Student: What is the starting design, and how does it sit on its target, a bacterial DUF2442 domain-containing protein?

Target sequence: MSTVVNSESRMMTVKVTEDLIVAELEDGRIISVPLAWSWRLSEATPQQRNNFELIGNGVGAHWPDVDEDISVHGMLHGMPAVPPKKQAS

Starting antibody Fv: VH: QVQLVQSGAEVKKPGASVKVSCKASGYTFTNHNINWMRQAPGQGLEWMGWIFAGDADATYADKFQGRVTFTLDTSISTAYMELSRLRSDDTAVYYCARKDSEQGTGNAFGIWGQGTLVTVSS VL: DVVMTQSPLSLPVTLGQPASISCRSSQSLETVLGENYLHWYLQKPGQSPQLLIYEASNRVSGVPDRFSGSGSGTDFTLKISRVEAEDVGVYYCMQTLHLPRTFGQGTKLEIK

Here is the predicted structure of the unmutated complex.
Amino acid sequence: MSTVVNSESRMMTVKVTEDLIVAELEDGRIISVPLAWSWRLSEATPQQRNNFELIGNGVGAHWPDVDEDISVHGMLHGMPAVPPKKQAS
Amino acid sequence: QVQLVQSGAEVKKPGASVKVSCKASGYTFTNHNINWMRQAPGQGLEWMGWIFAGDADATYADKFQGRVTFTLDTSISTAYMELSRLRSDDTAVYYCARKDSEQGTGNAFGIWGQGTLVTVSS
Amino acid sequence: DVVMTQSPLSLPVTLGQPASISCRSSQSLETVLGENYLHWYLQKPGQSPQLLIYEASNRVSGVPDRFSGSGSGTDFTLKISRVEAEDVGVYYCMQTLHLPRTFGQGTKLEIK
Repeated sequence: MSTVVNSESRMMTVKVTEDLIVAELEDGRIISVPLAWSWRLSEATPQQRNNFELIGNGVGAHWPDVDEDISVHGMLHGMPAVPPKKQAS
Repeated sequence: QVQLVQSGAEVKKPGASVKVSCKASGYTFTNHNINWMRQAPGQGLEWMGWIFAGDADATYADKFQGRVTFTLDTSISTAYMELSRLRSDDTAVYYCARKDSEQGTGNAFGIWGQGTLVTVSS
Repeated sequence: DVVMTQSPLSLPVTLGQPASISCRSSQSLETVLGENYLHWYLQKPGQSPQLLIYEASNRVSGVPDRFSGSGSGTDFTLKISRVEAEDVGVYYCMQTLHLPRTFGQGTKLEIK
């Protein structure tokens, strides 16, 4: 088991529901953020939401179909979604 | 078609190292983990760890920490497993595998290489 | 490490008869959302493992419906309703909730 540095626990798994992104951590915490924090996952199909890879020692997850990364750090410390900016004129 | 094709069988002496290759095709290599397993003759399967091909961040099972290194060559969509300080009990078939995200089989490894026999003997 | 215990380890079966394989884990494999990260593989002689059942009960596309999986938490079962000659091989359960990922010791199915 990899050691969490600076008290950040690793996720064992992550799930995208209709309303939430839910991570189950090795230290027993279950954490969630609103799905709306990720506009990319908000617009994804259920199949795309289920298509992820845990990265590092579970410090985060990568969703290839929508090119989204979400980390335990980001979930704990409030990293809200920022949609791609409309091209400035 | 998603495929993982491994390098050929190896015969090594104790104390040597071996490097097994796993060439991927049919998908975007950098989007997925490659997992490594081994199976000693007549025995069960053992997970060794994974590497994320997008950034080369690797996770190793504690048993292999310090002896195994996972690496990549993304220009040829190939993952490598190197095991050092070989012992006779490292004789096994080594497999690479990944999740079958295209078929949606959850967290299971649905796509496997054909296996590479590594024999360690005096 | 999560220990995965299969029984029986050897399973001689008459062609056309049912077979059942048990897998027990030392820790729960059930997530807070009720998913069970337990999978079943068949390794036919001379081949790589092939996935049959994922997440306890979901059959992979192309796997015959005579294969079914059930169970939750720590106790899981793979059933074959009518064994065919092509079912010969070693069956493994595998968990993917906890690190390291771990396999059962295998159940060798043979036609007697």

Tutor: All the structures and effects here are predictions from a model, untested by experiment. Numbering is sequential along each chain.

VH lies along the target strand from Glu53 to Ile55 and the adjoining loops. VH His32 and Asn33 hydrogen-bond to target Glu53, while VH Trp50 and Phe52 rest against target Leu54 and Ile55, respectively. VL uses mainly CDR-L1 to cover a strand surface formed by target Thr13, Lys15, Val22, Glu24 and Ile30.

Student: What happens in the first trial, with VH Trp50Ser and VL Glu35Gln?

Tutor: Predicted affinity falls sharply. VH Trp50 covers target Leu54 and hydrogen-bonds to the backbone of target Gly56, and VL Glu35 forms a salt bridge with target Lys15. The variant cannot be placed reliably, so its contacts are unknown. Losing the ring, the charge or both could be responsible.

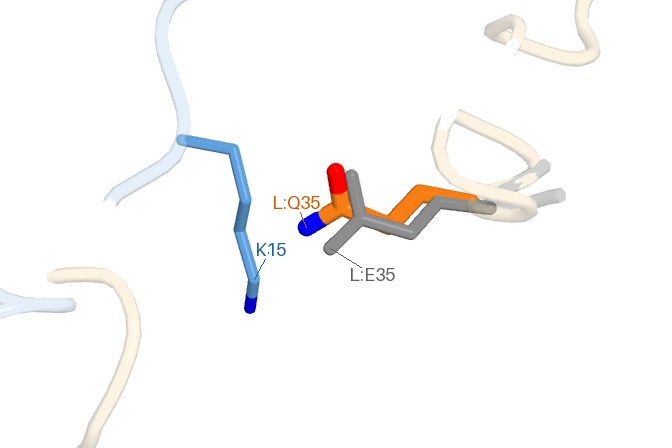
VL Glu35Gln overlaid on the earlier pose beside target Lys15, with the old side chain gray, the new one orange and the target blue. In every panel, a dashed line is a polar contact in that particular model; the text counts only contacts that most of the models share.

Student: What about VH Asn31Leu with VH Ser101Asp?

Tutor: The predicted effect is strongly negative. Originally VH Asn31 touches target Pro64, and VH Ser101 hydrogen-bonds to target Asn51. No dependable complex emerges with the replacements. A bulkier hydrophobic group or a new charge may fit these target loops poorly, but the trial cannot separate them.

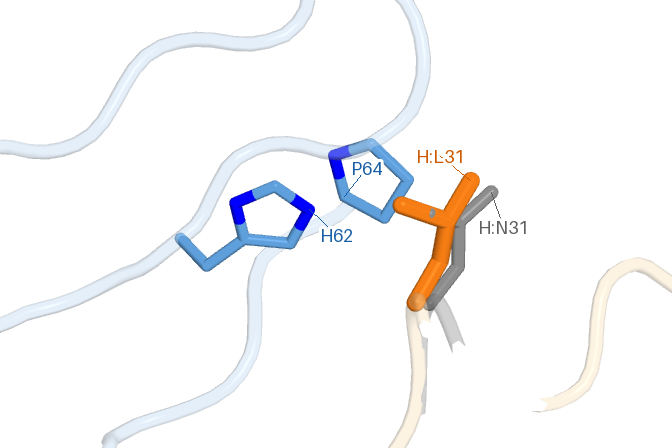
VH Asn31Leu overlaid on the earlier pose, near target His62 and Pro64.

Student: And VH Asn33His with VL Glu35Tyr?

Tutor: That pair is predicted to be very harmful. VH Asn33 hydrogen-bonds to target Glu53 and the backbone of target Leu54, a geometry histidine may not reproduce. Tyrosine also removes the charge facing target Lys15. Both explanations are inferences, since the variant's position is uncertain.

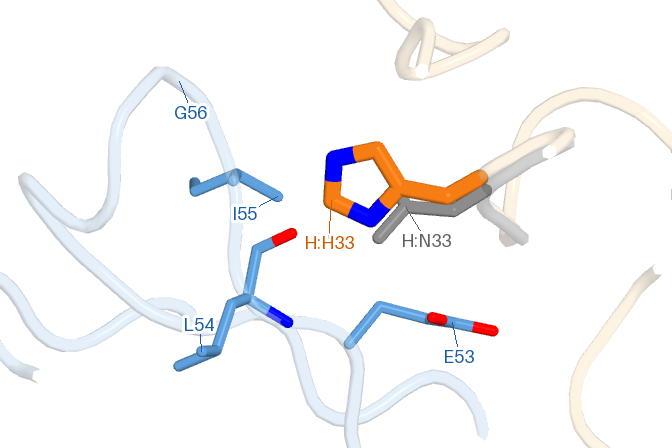
VH Asn33His overlaid on the earlier pose, along target Glu53 to Gly56.

Student: What does VH Thr59Gly do alone?

Tutor: Predicted affinity falls steeply. The threonine hydrogen-bonds to target Asn57 and the backbone of target Gly56, and it nestles against that asparagine. With glycine, no trustworthy arrangement appears. Removing the side chain and loosening the backbone probably undermines the hold on this target loop.

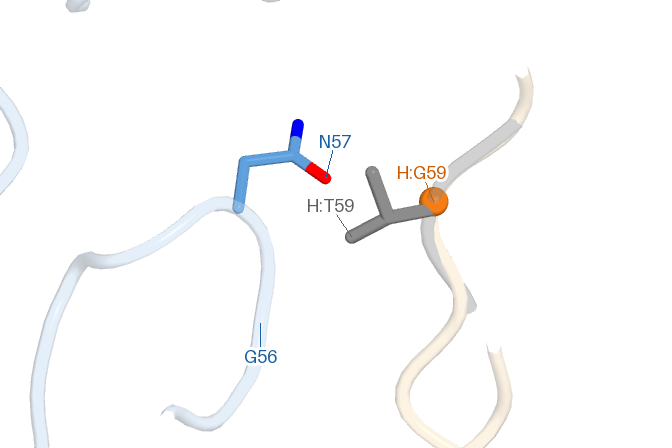
VH Thr59Gly overlaid on the earlier pose, beside target Gly56 and Asn57.

Student: How does VH Phe52Lys fare?

Tutor: It has a large negative predicted effect. The phenylalanine lies against target Ile55 and His62, whereas the lysine variant has no well-defined placement. A flexible, charged chain is probably a poor substitute for a flat hydrophobic ring on this patch.

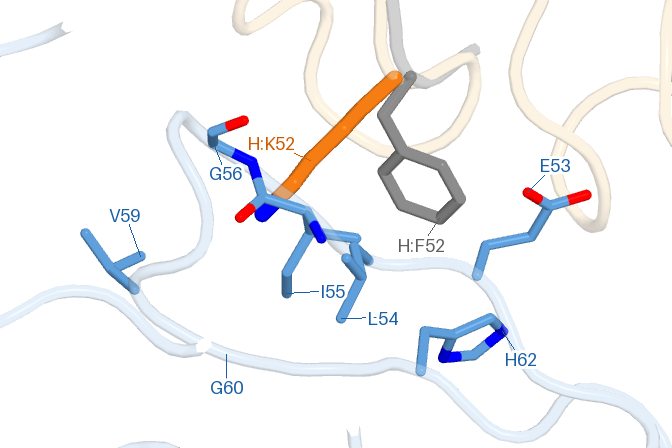
VH Phe52Lys overlaid on the earlier pose, with target residues including Ile55 and His62.

Student: What comes of VH Asn107Gln?

Tutor: Predicted affinity rises. The asparagine, in CDR-H3, makes no lasting contact with the target, but glutamine settles against target Phe52, plausibly because it is a methylene longer. Nearby, VH Lys99 gains a salt bridge with target Glu53, and VH Ser101 gains a backbone hydrogen bond to target Asn51. This variant replaces the start as the best design so far.

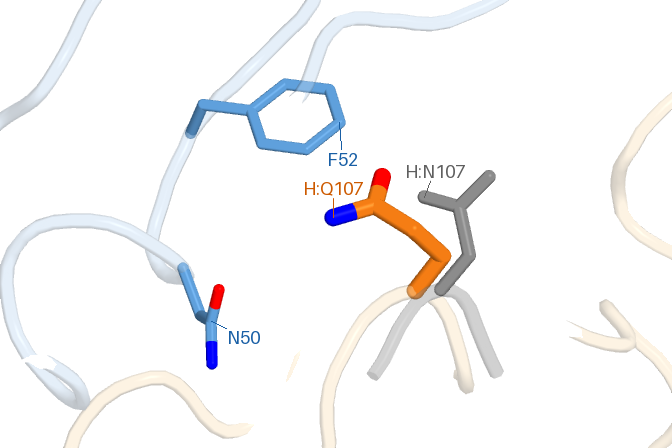
VH Asn107Gln with target Asn50 and Phe52.

Student: Building on that, what about VL Thr31Ser with VL Val32Pro?

Tutor: Together they are predicted to be very harmful. VL Thr31 only grazes target Thr13 and Glu24, but VL Val32 touches target Ile30 and hydrogen-bonds through its backbone to target Glu24. Proline lacks an amide hydrogen and constrains the loop, so it is a plausible culprit. With paired replacements and no reliable complex, that stays a guess.

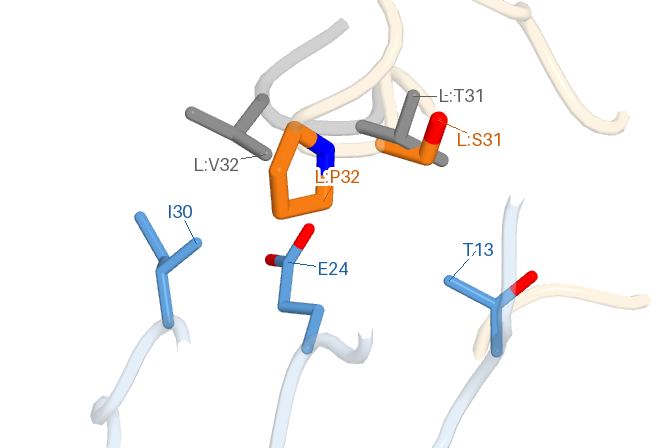
VL Val32Pro and Thr31Ser overlaid on the earlier pose, near target Thr13, Glu24 and Ile30.

Student: And VH Asp55Arg with VL Leu97Ile?

Tutor: Predicted affinity is about unchanged. VH Asp55 has no regular partner, while the arginine forms a salt bridge with target Asp69. VL Leu97 sits against target Thr13, while isoleucine only brushes target Met12 and Thr13. A gain may offset a loss, or neither may matter much. The pair is not carried forward.

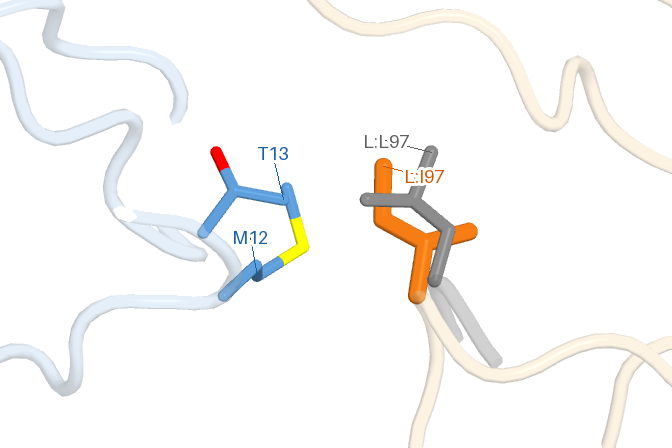
VL Leu97Ile with target Met12 and Thr13.

Student: What does VH Ser101Thr do?

Tutor: It is predicted to be harmless but no better, so serine stays. Both residues lean on target Asn51 and hydrogen-bond to it through their backbone, which may explain the tolerance. Elsewhere, VH Thr59 trades a hydrogen bond to target Asn57 for one to that residue's backbone, and VH Asp57 loses touch with target Gly56.

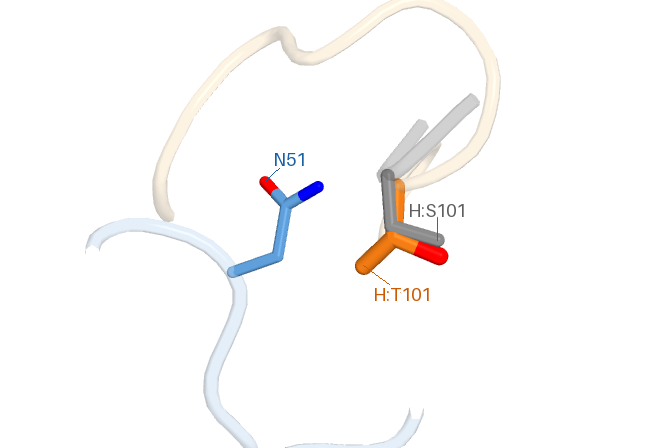
VH Ser101Thr with target Asn51.

Student: How about VL Glu35Ile?

Tutor: The predicted effect is strongly negative. Glutamate lies against target Lys15 and pairs with its charge, which isoleucine cannot do, and the variant's binding geometry is unresolved. This suggests that the negative charge matters. The earlier glutamine and tyrosine variants fit that reading, although each carries another replacement.

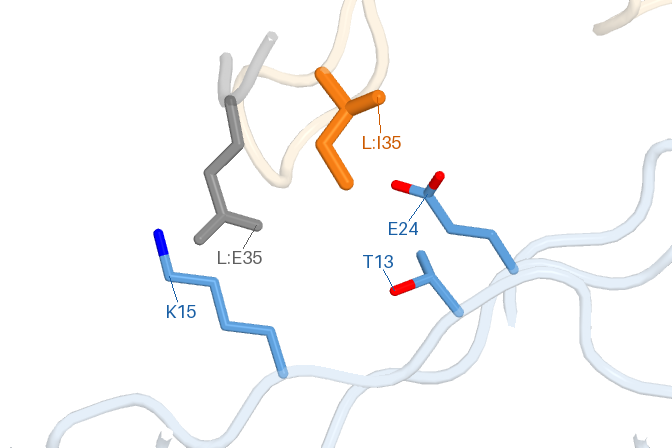
VL Glu35Ile with target Thr13, Lys15 and Glu24.

Student: What happens with VL Leu33Gly and VL Arg101Lys?

Tutor: Predicted affinity falls a long way. VL Leu33 covers target Lys15 and Val22, whereas VL Arg101 hardly reaches target Leu54. The variant has no convincing placement. Stripping away the leucine's hydrophobic surface seems the likelier cause, but the trial does not isolate it.

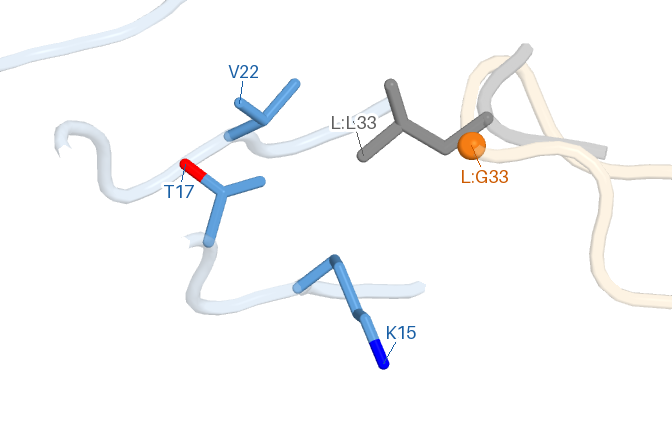
VL Leu33Gly overlaid on the earlier pose, near target Lys15, Thr17 and Val22.

Student: And VH Phe52Gln with VH Thr59Leu?

Tutor: This combination is predicted to be very harmful. Glutamine removes the ring that meets target Ile55 and His62, and leucine puts a larger, nonpolar group where threonine hydrogen-bonds to target Asn57. The new contacts cannot be assigned. Both positions are sensitive in the single-replacement trials, so either could contribute.

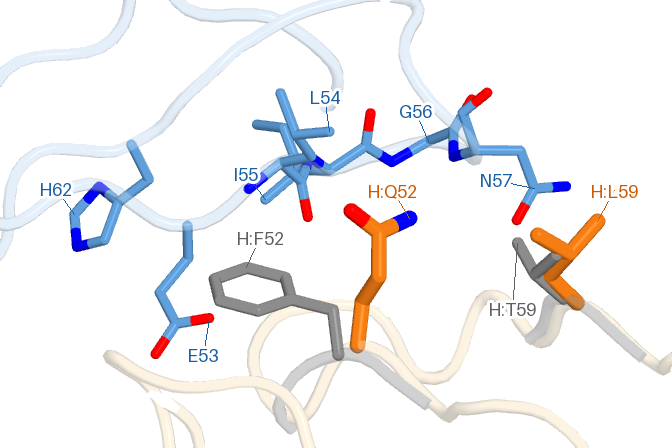
VH Phe52Gln and Thr59Leu overlaid on the earlier pose, with target residues including Ile55, Asn57 and His62.

Student: What about VH Asn31Gly with VL Leu33Phe?

Tutor: Predicted affinity rises greatly. VL Phe33 keeps the leucine's contacts with target Lys15 and Val22 and extends to target Thr13. VH Asn31, in the best design so far, hydrogen-bonds to target His62 and touches target Pro64, while glycine merely skims those residues and target Glu53.

Elsewhere, VH Lys99 gains a hydrogen bond to target Asn51 but loses its salt bridge with target Glu53. VL Leu99 meets target Asn57, a hydrogen bond from VH Thr59 shifts to that asparagine's backbone, and VH Asp57 leaves target Gly56. The broader ring may cover the strands better, and glycine may let VH settle differently, but neither can be credited alone. Both join the best design so far.

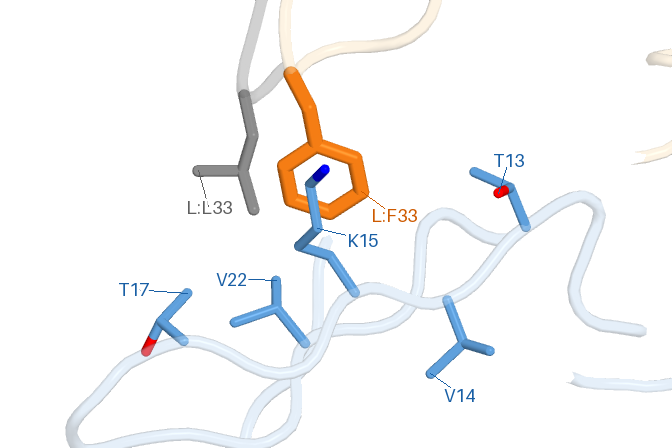
VL Leu33Phe with target residues including Thr13, Lys15 and Val22.

Student: From there, what does VH Asn33Tyr do?

Tutor: Its predicted effect is large and negative. Tyrosine lies along target Glu53, Leu54 and Ile55 and hydrogen-bonds to the target backbone at Leu54 and Gly56. However, the asparagine's hydrogen bonds to target Glu53 disappear, as does the bond from VH Thr59 to the backbone of target Asn57. Together with the histidine variant, this suggests that a compact, well-aligned amide matters more here than a ring's wider coverage.

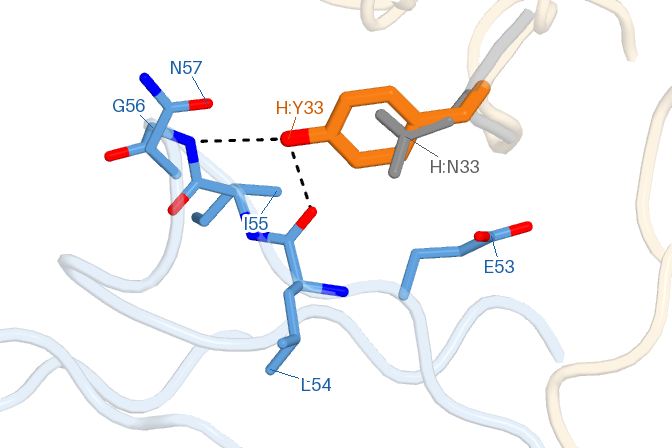
VH Asn33Tyr along target Glu53 to Asn57.

Student: And VL Val32Asn?

Tutor: Predicted affinity falls sharply. Valine fits against target Glu24 and Ile30, with its backbone bonded to that glutamate. The asparagine variant cannot be positioned with any certainty. Since its backbone could in principle make the same bond, the problem is probably a polar side chain beside the hydrophobic target Ile30.

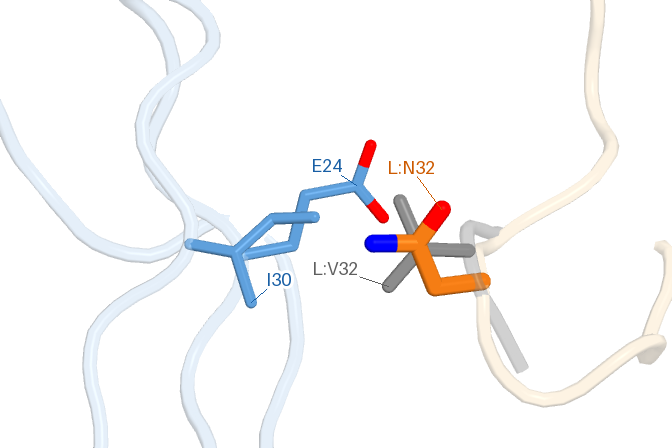
VL Val32Asn overlaid on the earlier pose, beside target Glu24 and Ile30.

Student: Which design ranks highest overall?

Tutor: The one carrying VH Asn31Gly, VH Asn107Gln and VL Leu33Phe. Its predicted affinity is far above that of the start, and its interface is modelled with confidence.

Its sequence: VH: QVQLVQSGAEVKKPGASVKVSCKASGYTFTGHNINWMRQAPGQGLEWMGWIFAGDADATYADKFQGRVTFTLDTSISTAYMELSRLRSDDTAVYYCARKDSEQGTGQAFGIWGQGTLVTVSS VL: DVVMTQSPLSLPVTLGQPASISCRSSQSLETVFGENYLHWYLQKPGQSPQLLIYEASNRVSGVPDRFSGSGSGTDFTLKISRVEAEDVGVYYCMQTLHLPRTFGQGTKLEIK

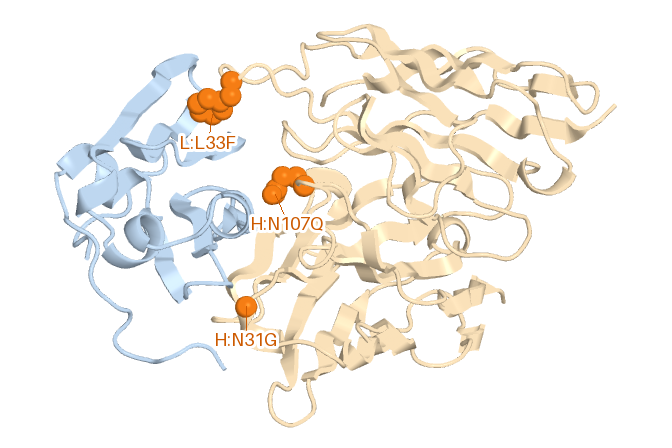
The whole final complex, with the target pale blue, the binder pale orange and the side chains that differ from the start as orange spheres.

Student: So what does this target want from a binder?

Tutor: Along the target stretch from Phe52 to Asn57, the predictions favor well-placed polar groups alongside aromatic rings. That means a compact amide at VH 33 for target Glu53, phenylalanine at VH 52 against target Ile55 and His62, threonine at VH 59 for target Asn57, and glutamine at VH 107 to reach target Phe52. Tryptophan at VH 50 also looks worth keeping, though the evidence comes from a paired trial. VH 101 accepts serine or threonine.

On the VL side, they favor valine at VL 32 against target Ile30 and a negative charge at VL 35 for target Lys15. Phenylalanine at VL 33, spanning target Thr13, Lys15 and Val22, is favored in combination with glycine at VH 31.

They argue against rings at VH 33, polar or charged substitutes for the hydrophobic contacts, glycine at VH 59 and an uncharged residue at VL 35. An added salt bridge or a wider contact surface does not ensure higher predicted affinity, especially when existing contacts are given up along with it.